The site on this target, a DUF3572 domain-containing protein from Alphaproteobacteria, poses a problem of mixed chemistry. Its helices expose leucines, alanines and a methionine, with acidic residues at one edge and a lysine at another. A binder has to cover the nonpolar surface while accommodating charges of both signs.

Target sequence: MREQGRARDNGPCMVRPDPAPDPETLALMALAYIAGDSDLLERFLALSGLDLEGLKARAQDPNLLGAILDFLLAHEPDLMAFASHSQVLPESIAAARRKLPGAAIID

Starting design, a 74-residue minibinder: MSKESMVEKIRRLAERSIERAKRAGEAGKRMIINEAYALVIVAKLFLYGDPSEEERAELEAIIEFLESWLRENA

Backbone model:
């Protein structure tokens, strides 16, 4: 079988994806994404048991950052929408969660 | 130790958003406007979270940077 080169462009041209942000930056992107959508923000607050004042008090708490990623990871359509918005792979989001506090090894 | 603070990460996200806006079409610019509003919210959350004096000054500068851009572009 001879290699035909790249004359056929029907397949995807390999474009190197942007490097995944570090876990803290990715969680900040997720926080911004949720904060910019009132329905997402309300759902996150309800599920986490926080009100807006509680969120403000914990804004720099690394456990909050992990909880934000857990919220997205728990519902695939939200996860996929955020991943598409942020141009990162969904598996990079799961990997970032494992590097933040509050993962299963802490509990 | 090259350790970037959370506030420095917010600054870089804000700067990156505005840089992308320079190359955006109308739909892309609208998306970046929404992103800038969301980053203001994040910076304000950090501002309320008892930052150091230096962090507070940086957060206020980030908010001013984003709001100034929003006034001209939104």
């Amino acid at each position: 079988m001879r290699e035909q080169g790249r004359a056929r462009d029907n397949g995807p041209c390999m474009v190197r994806p942007d490097p995944a942000p570090d876990p803290e930056t990715l969680a900040l992107m997720a926080l911004a994404y949720i904060a910019g959508d009132s329905d997402l923000l309300e759902r996150f607050l309800a599920l986490s048991g926080l009100d807006l004042e509680g969120l403000k008090a914990r804004a720099q708490d690394p456990n909050l950052l992990g909880a934000i990623l857990d919220f997205l990871l728990a519902h695939e359509p939200d996860l996929m929408a955020f991943a598409s918005h942020s141009q990162v792979l969904p598996e990079s989001i799961a990997a970032a969660r494992r590097k933040l506090p509050g993962a299963a090894i802490i509990d | 130790m090259s350790k970037e603070s959370m506030v420095e990460k917010i600054r870089r996200l804000a700067e990156r958003s505005i840089e992308r806006a320079k190359r955006a079409g109308e739909a892309g610019k609208r998306m970046i406007i929404n992103e800038a509003y969301a980053l203001v919210i994040v910076a304000k959350l950090f501002l309320y979270g008892d930052p150091s004096e230096e962090e507070r000054a940086e957060l206020e500068a980030i908010i001013e940077f984003l709001e100034s851009w929003l006034r001209e572009n939104a």

The binder's first helix lays Met6, Lys9, Ile10 and Leu13 against the target around Leu28. Its second helix, from Ala38 to Tyr48, spans the target's surface from Ala32 and Ala35 to Lys56. Each variant is built on and compared with the incumbent, the best design so far. All structures and binding effects here, however reasonable they look, are computed and not measured.

## Variant 1: K9Y

K9Y brings a large predicted loss. In the incumbent, Lys9 on the first helix forms a salt bridge with the target's Asp22 and rests against Glu24 and Leu28. The variant yields no reliable bound structure, so its contacts are unknown, but removing a positive charge from this acidic edge is a likely cause.

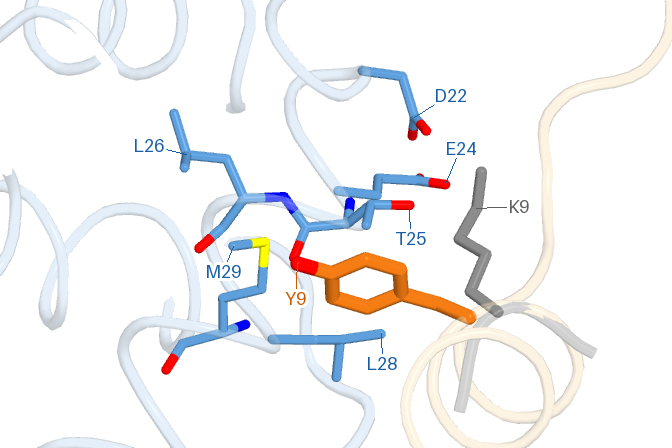
K9Y laid onto the incumbent's pose near the target's Asp22, Glu24 and Leu28, with the old side chain gray, the new one orange and target residues blue. Throughout, dashed lines are the polar contacts of just the one model drawn; some don't hold up in repeat predictions, and the text doesn't count them.

## Variant 2: A38D+V42L

With A38D+V42L, computed binding is about level. The binder shifts: position 38 leaves the target's Ala32 and hydrogen-bonds to His85, while Leu42 keeps the target's Leu31 but loses Ala32. Binder Met6 and Lys9 also come off Glu24. New contacts may simply offset lost ones, and the incumbent stays.

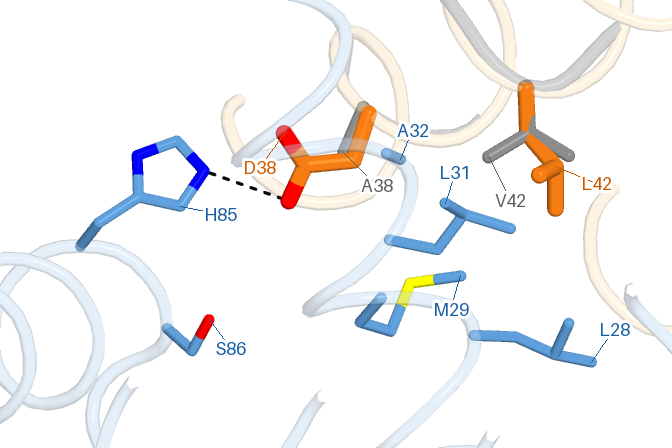
A38D+V42L, with the old binder laid onto the new pose, near the target's Leu31, Ala32 and His85.

## Variant 3: Y48H

Y48H leaves predicted binding essentially unchanged and is not kept. At the end of the second helix, histidine lies against the target's Lys56 as tyrosine does, so the smaller ring appears to serve equally well.

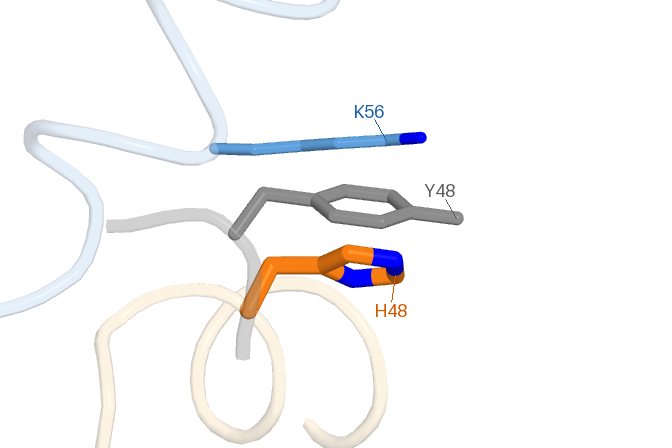
Y48H beside the target's Lys56.

## Variant 4: M6I+K9H+L39Y+E55N

M6I+K9H+L39Y+E55N ranks far lower. In a shifted pose, position 6 trades the target's Glu24, Leu28 and Leu65 for Ala59, and His9 retains Glu24 but has no salt bridge to Asp22. Tyr39 reaches the target's Thr25, while Asn55 loses a faint contact with Gln60. The lost charge echoes K9Y, though no substitution can be singled out.

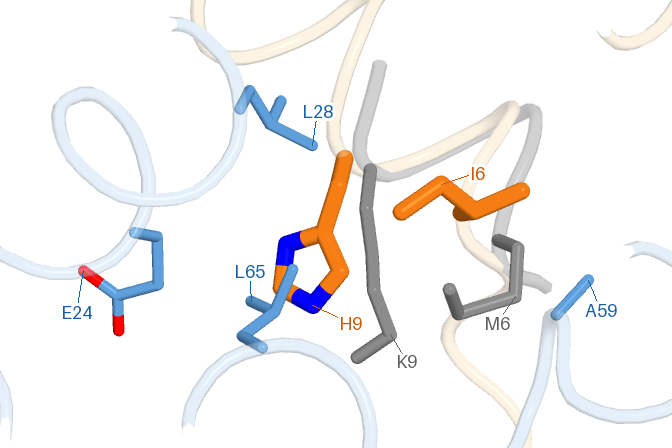
M6I and K9H, with the old binder laid onto the new pose, near the target's Glu24, Leu28, Ala59 and Leu65.

## Variant 5: L45I

L45I gives a predicted gain and becomes the incumbent. On the second helix, Leu45 touches the target's Leu31, Leu55 and Lys56, whereas Ile45 touches just the two leucines. Binder Phe46 loses the target's Gln60, and binder Glu4 no longer sits near the like-charged Asp22. A better fit of isoleucine's branched shape, or relief of that repulsion, could account for the gain.

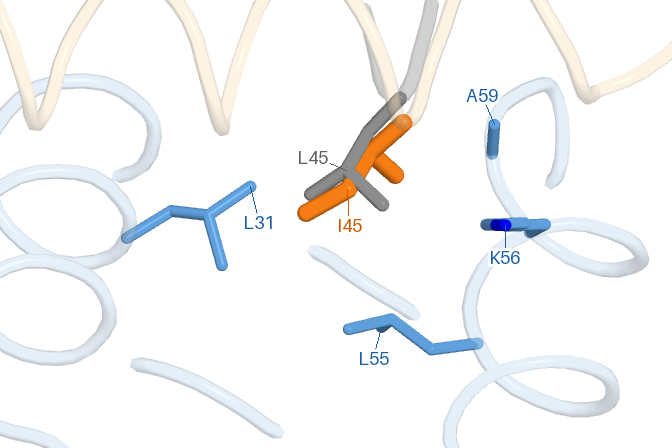
L45I among the target's Leu31, Leu55, Lys56 and Ala59.

## Variant 6: E72R

E72R makes no appreciable difference to predicted binding and is dropped. Neither side chain at this third-helix position has a lasting contact with the target, which probably explains why a charge reversal goes unfelt.

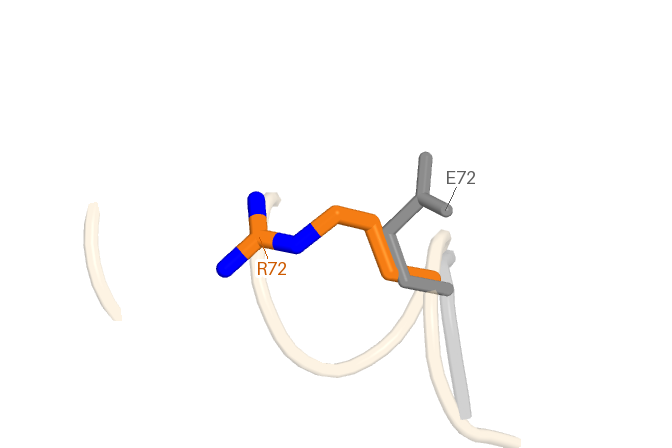
E72R, with no target residue close enough to draw.

## Variant 7: Y48D

Y48D is predicted to weaken binding. Asp48 keeps tyrosine's contact with the target's Lys56 and adds a salt bridge to it. Nearby, binder Ile45 swaps the target's Leu55 for Lys56, and Phe46 regains Gln60. An exposed ion pair may not repay altered nonpolar packing, although the contacts do not settle the cause.

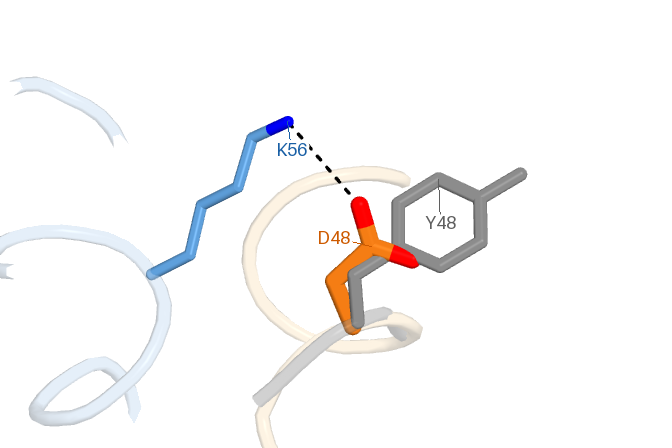
Y48D next to the target's Lys56.

## Variant 8: L13V+F46I

Computed binding goes down sharply with L13V+F46I. In the incumbent, Leu13 covers the target's Thr25 and Met29, and Phe46 covers Leu28 and Ala59. The variant has no dependable docked arrangement. Shrinking a hydrophobic side chain on each helix plausibly leaves gaps, but either substitution could dominate.

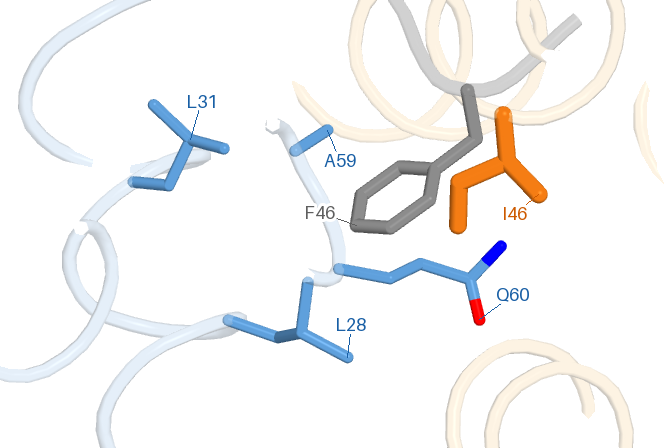
F46I near the target's Leu28, Leu31, Ala59 and Gln60.

## Variant 9: G49A

G49A is a much poorer predicted binder. Gly49, in the loop after the second helix, only grazes the target's Lys56, Ala59 and Gln60, and alanine still grazes the first two. Binder Glu4 returns to the vicinity of the target's Asp22, and Ile45 picks up Lys56. These small changes hardly explain so large a loss; the turn may need a backbone conformation that glycine adopts more easily.

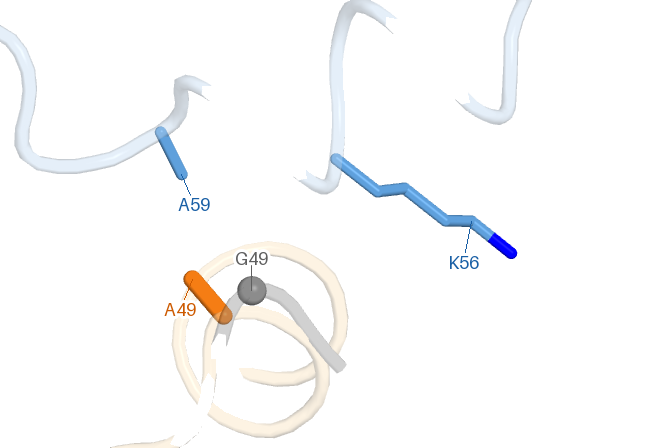
G49A near the target's Lys56 and Ala59.

## Variant 10: M6K+A38S

M6K+A38S ranks higher, and both substitutions are carried forward. Lys6 keeps methionine's contacts with the target's Glu24 and Leu65 but gives up Leu28, as does binder Lys9. Ser38 sits against the target's Ala32, just as alanine does. Lysine offers a positive charge to the acidic edge, and serine adds a hydroxyl with little bulk; either could be responsible.

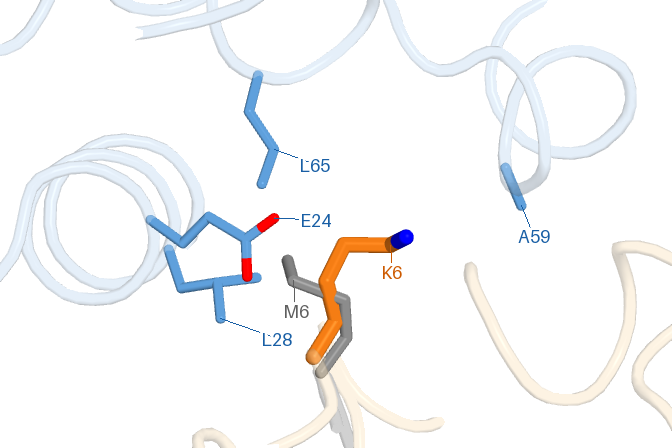
M6K near the target's Glu24, Leu28, Ala59 and Leu65.

## Variant 11: S5T+N34K+S38G+E54A

S5T+N34K+S38G+E54A ranks about even with the incumbent, which remains. Positions 5 and 54 stay clear of the target, and Lys34 merely brushes its Gly36 and Asp37. Gly38 has only slight contact with the target's Ala32, Ala35 and Gly36. Meanwhile binder Lys6 gains a salt bridge to Glu24, and Lys9 meets Thr25 and Leu28, perhaps compensating for the missing serine.

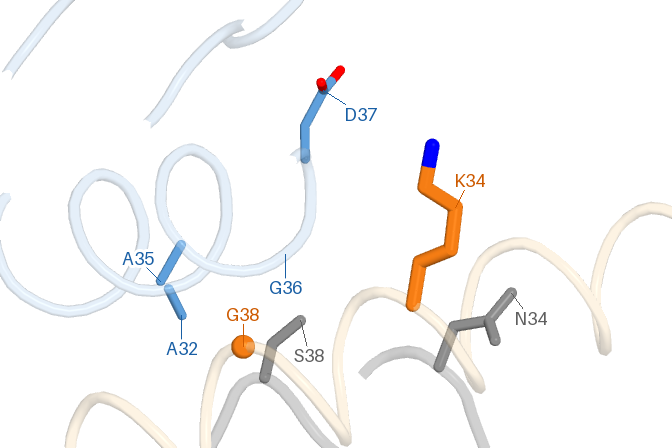
N34K and S38G near the target's Ala32, Ala35, Gly36 and Asp37.

## Variant 12: L39V

L39V produces a predicted loss. Both leucine and valine make only marginal contact with the target's Ala32, and binder Leu13 gains a contact with Leu28, so the interface offers no clear explanation. Valine's lower helix propensity, or poorer packing within the binder, may unsettle the second helix.

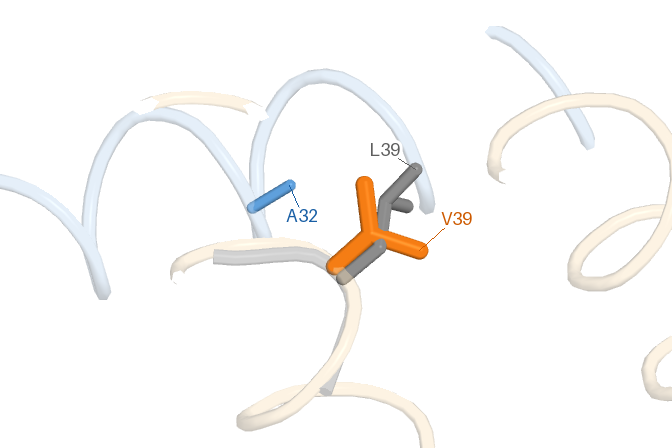
L39V near the target's Ala32.

## Variant 13: R12T+S38D+V42W+F46Y

R12T+S38D+V42W+F46Y is a poorer predicted binder. It docks differently: Trp42 lies on the target's Lys56 instead of Leu31 and Ala32, and Tyr46 loses phenylalanine's hold on Leu28, Leu31 and Ala59. Asp38 moves from Ala32 to the fringe of Ala59 and Gln60, while Thr12 loses arginine's light contact with Asp22 and Thr25. Tryptophan may be too bulky for valine's place, but its effect is not isolated.

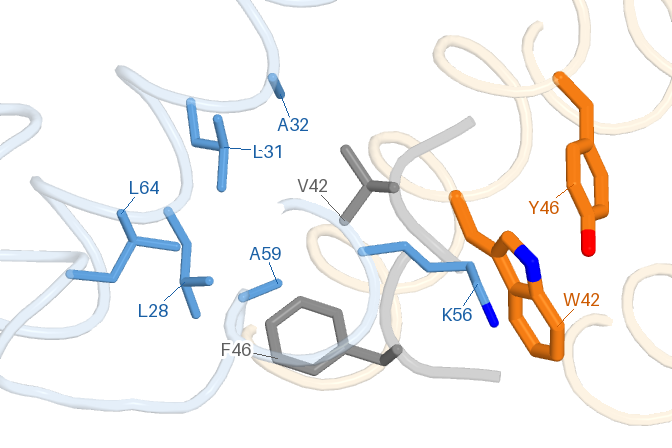
V42W and F46Y with the target's Leu28, Leu31, Ala32, Lys56 and Ala59.

## Variant 14: E58M

Computed binding holds steady with E58M, and the incumbent is retained. Position 58 on the third helix engages the target with neither side chain, so the added hydrophobicity apparently finds no partner.

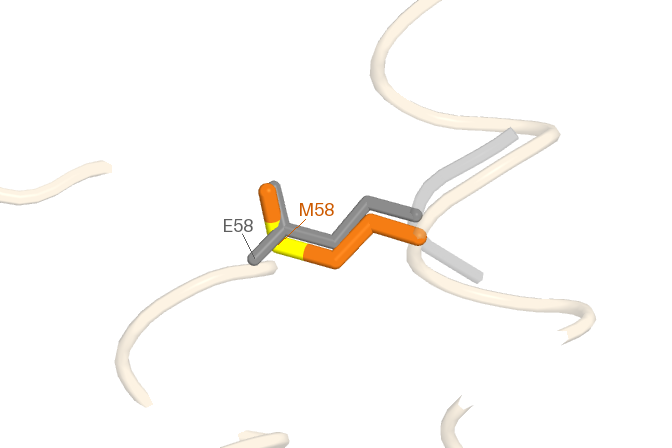
E58M, with no target residue within drawing range.

## Variant 15: E4R+V42R

E4R+V42R is predicted to weaken binding greatly. Position 4 has no stable target contact before or after. Arg42 abandons the target's Leu31 and Ala32 and, in a different pose, forms a salt bridge with Asp70. A long, charged side chain probably cannot occupy valine's nonpolar seat, though Arg4 may also contribute.

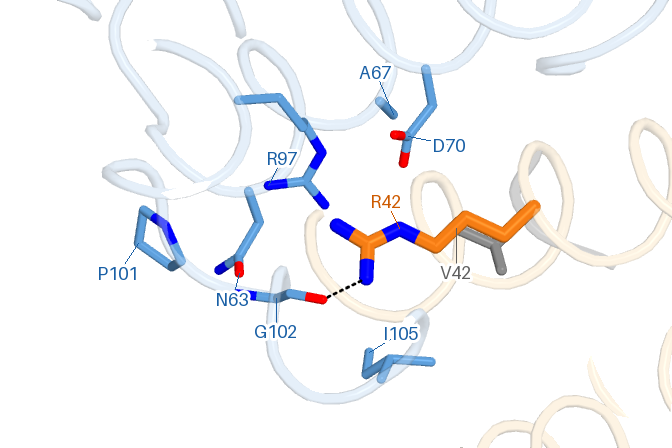
V42R, with the old binder laid onto the new pose, near the target's Asn63, Ala67, Asp70 and Arg97.

## Variant 16: S17A

S17A is neutral in the prediction and is not adopted. Alanine generally favors helices, but this first-helix position has no sustained contact with the target either way.

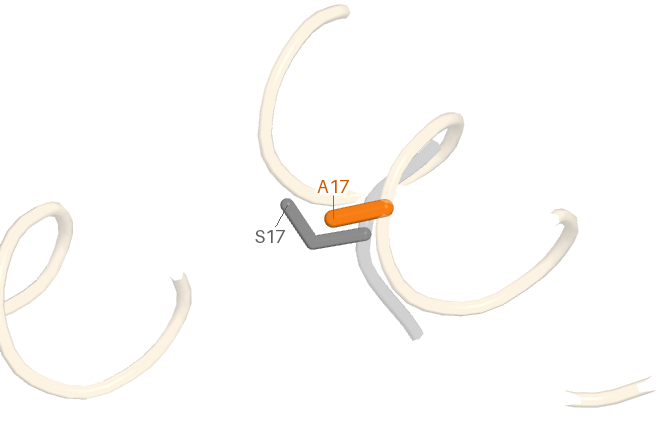
S17A, with no target residue near enough to show.

## Variant 17: M1S+S5T+K29L+Y48D

With M1S+S5T+K29L+Y48D, computed binding goes up, and all four substitutions are kept. Positions 1, 5 and 29 make no steady target contact before or after. Asp48 again lies against the target's Lys56 and forms a salt bridge with it, while binder Ile45 gains Lys56 and this time loses Leu31. Because Y48D alone ranks lower on an earlier incumbent, the bridge cannot simply take the credit. The other substitutions may act indirectly, or aspartate may suit the background containing Lys6 and Ser38.

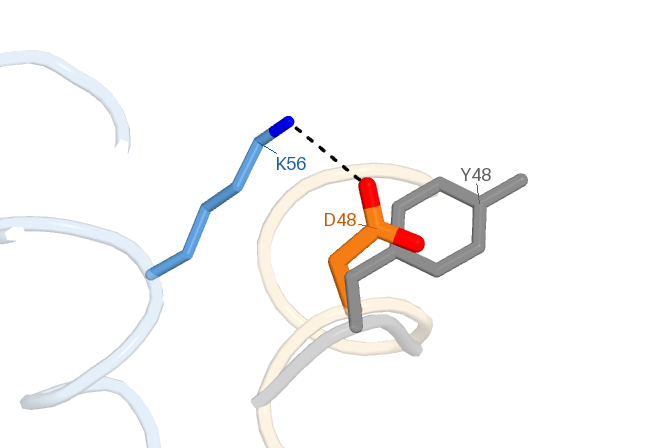
Y48D against the target's Lys56.

## What the target wants

The best design overall is variant 17, carrying M1S+S5T+M6K+K29L+A38S+L45I+Y48D. It ranks far higher than the start, and its modelled interface is confident.

Final sequence: SSKETKVEKIRRLAERSIERAKRAGEAGLRMIINEAYSLVIVAKIFLDGDPSEEERAELEAIIEFLESWLRENA

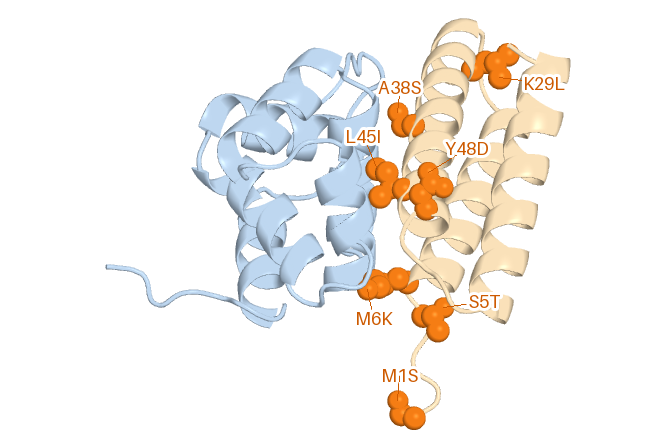
The whole final complex, with the target pale blue, the binder pale orange and side chains that differ from the start as orange spheres.

The predictions favor a hydrophobic center of well-matched side chains. Binder Ile10 and Phe46 cover the target's Leu28, Leu13 covers Met29, Ile41 meets Ala35, and Val42 sits on Leu31 and Ala32. At position 45, against the target's Leu55, isoleucine is preferred to leucine. A small residue suits position 38, where serine hydrogen-bonds to the backbone of the target's Ala32.

At the acidic edge, they favor positive charge on the first helix. Binder Lys9 forms salt bridges with the target's Asp22 and Glu24, Arg12 with Asp22 and Arg16 with Asp18, while Lys6 lies against Glu24. Opposite the target's Lys56, position 48 accepts tyrosine or histidine, and the value of aspartate seems to depend on context.

The predictions argue against replacing Lys9, Gly49 or Leu39, the last two despite their faint contacts. On the weaker evidence of combined substitutions, they also disfavor shrinking Leu13 and Phe46 together, and placing a very bulky or charged side chain at position 42.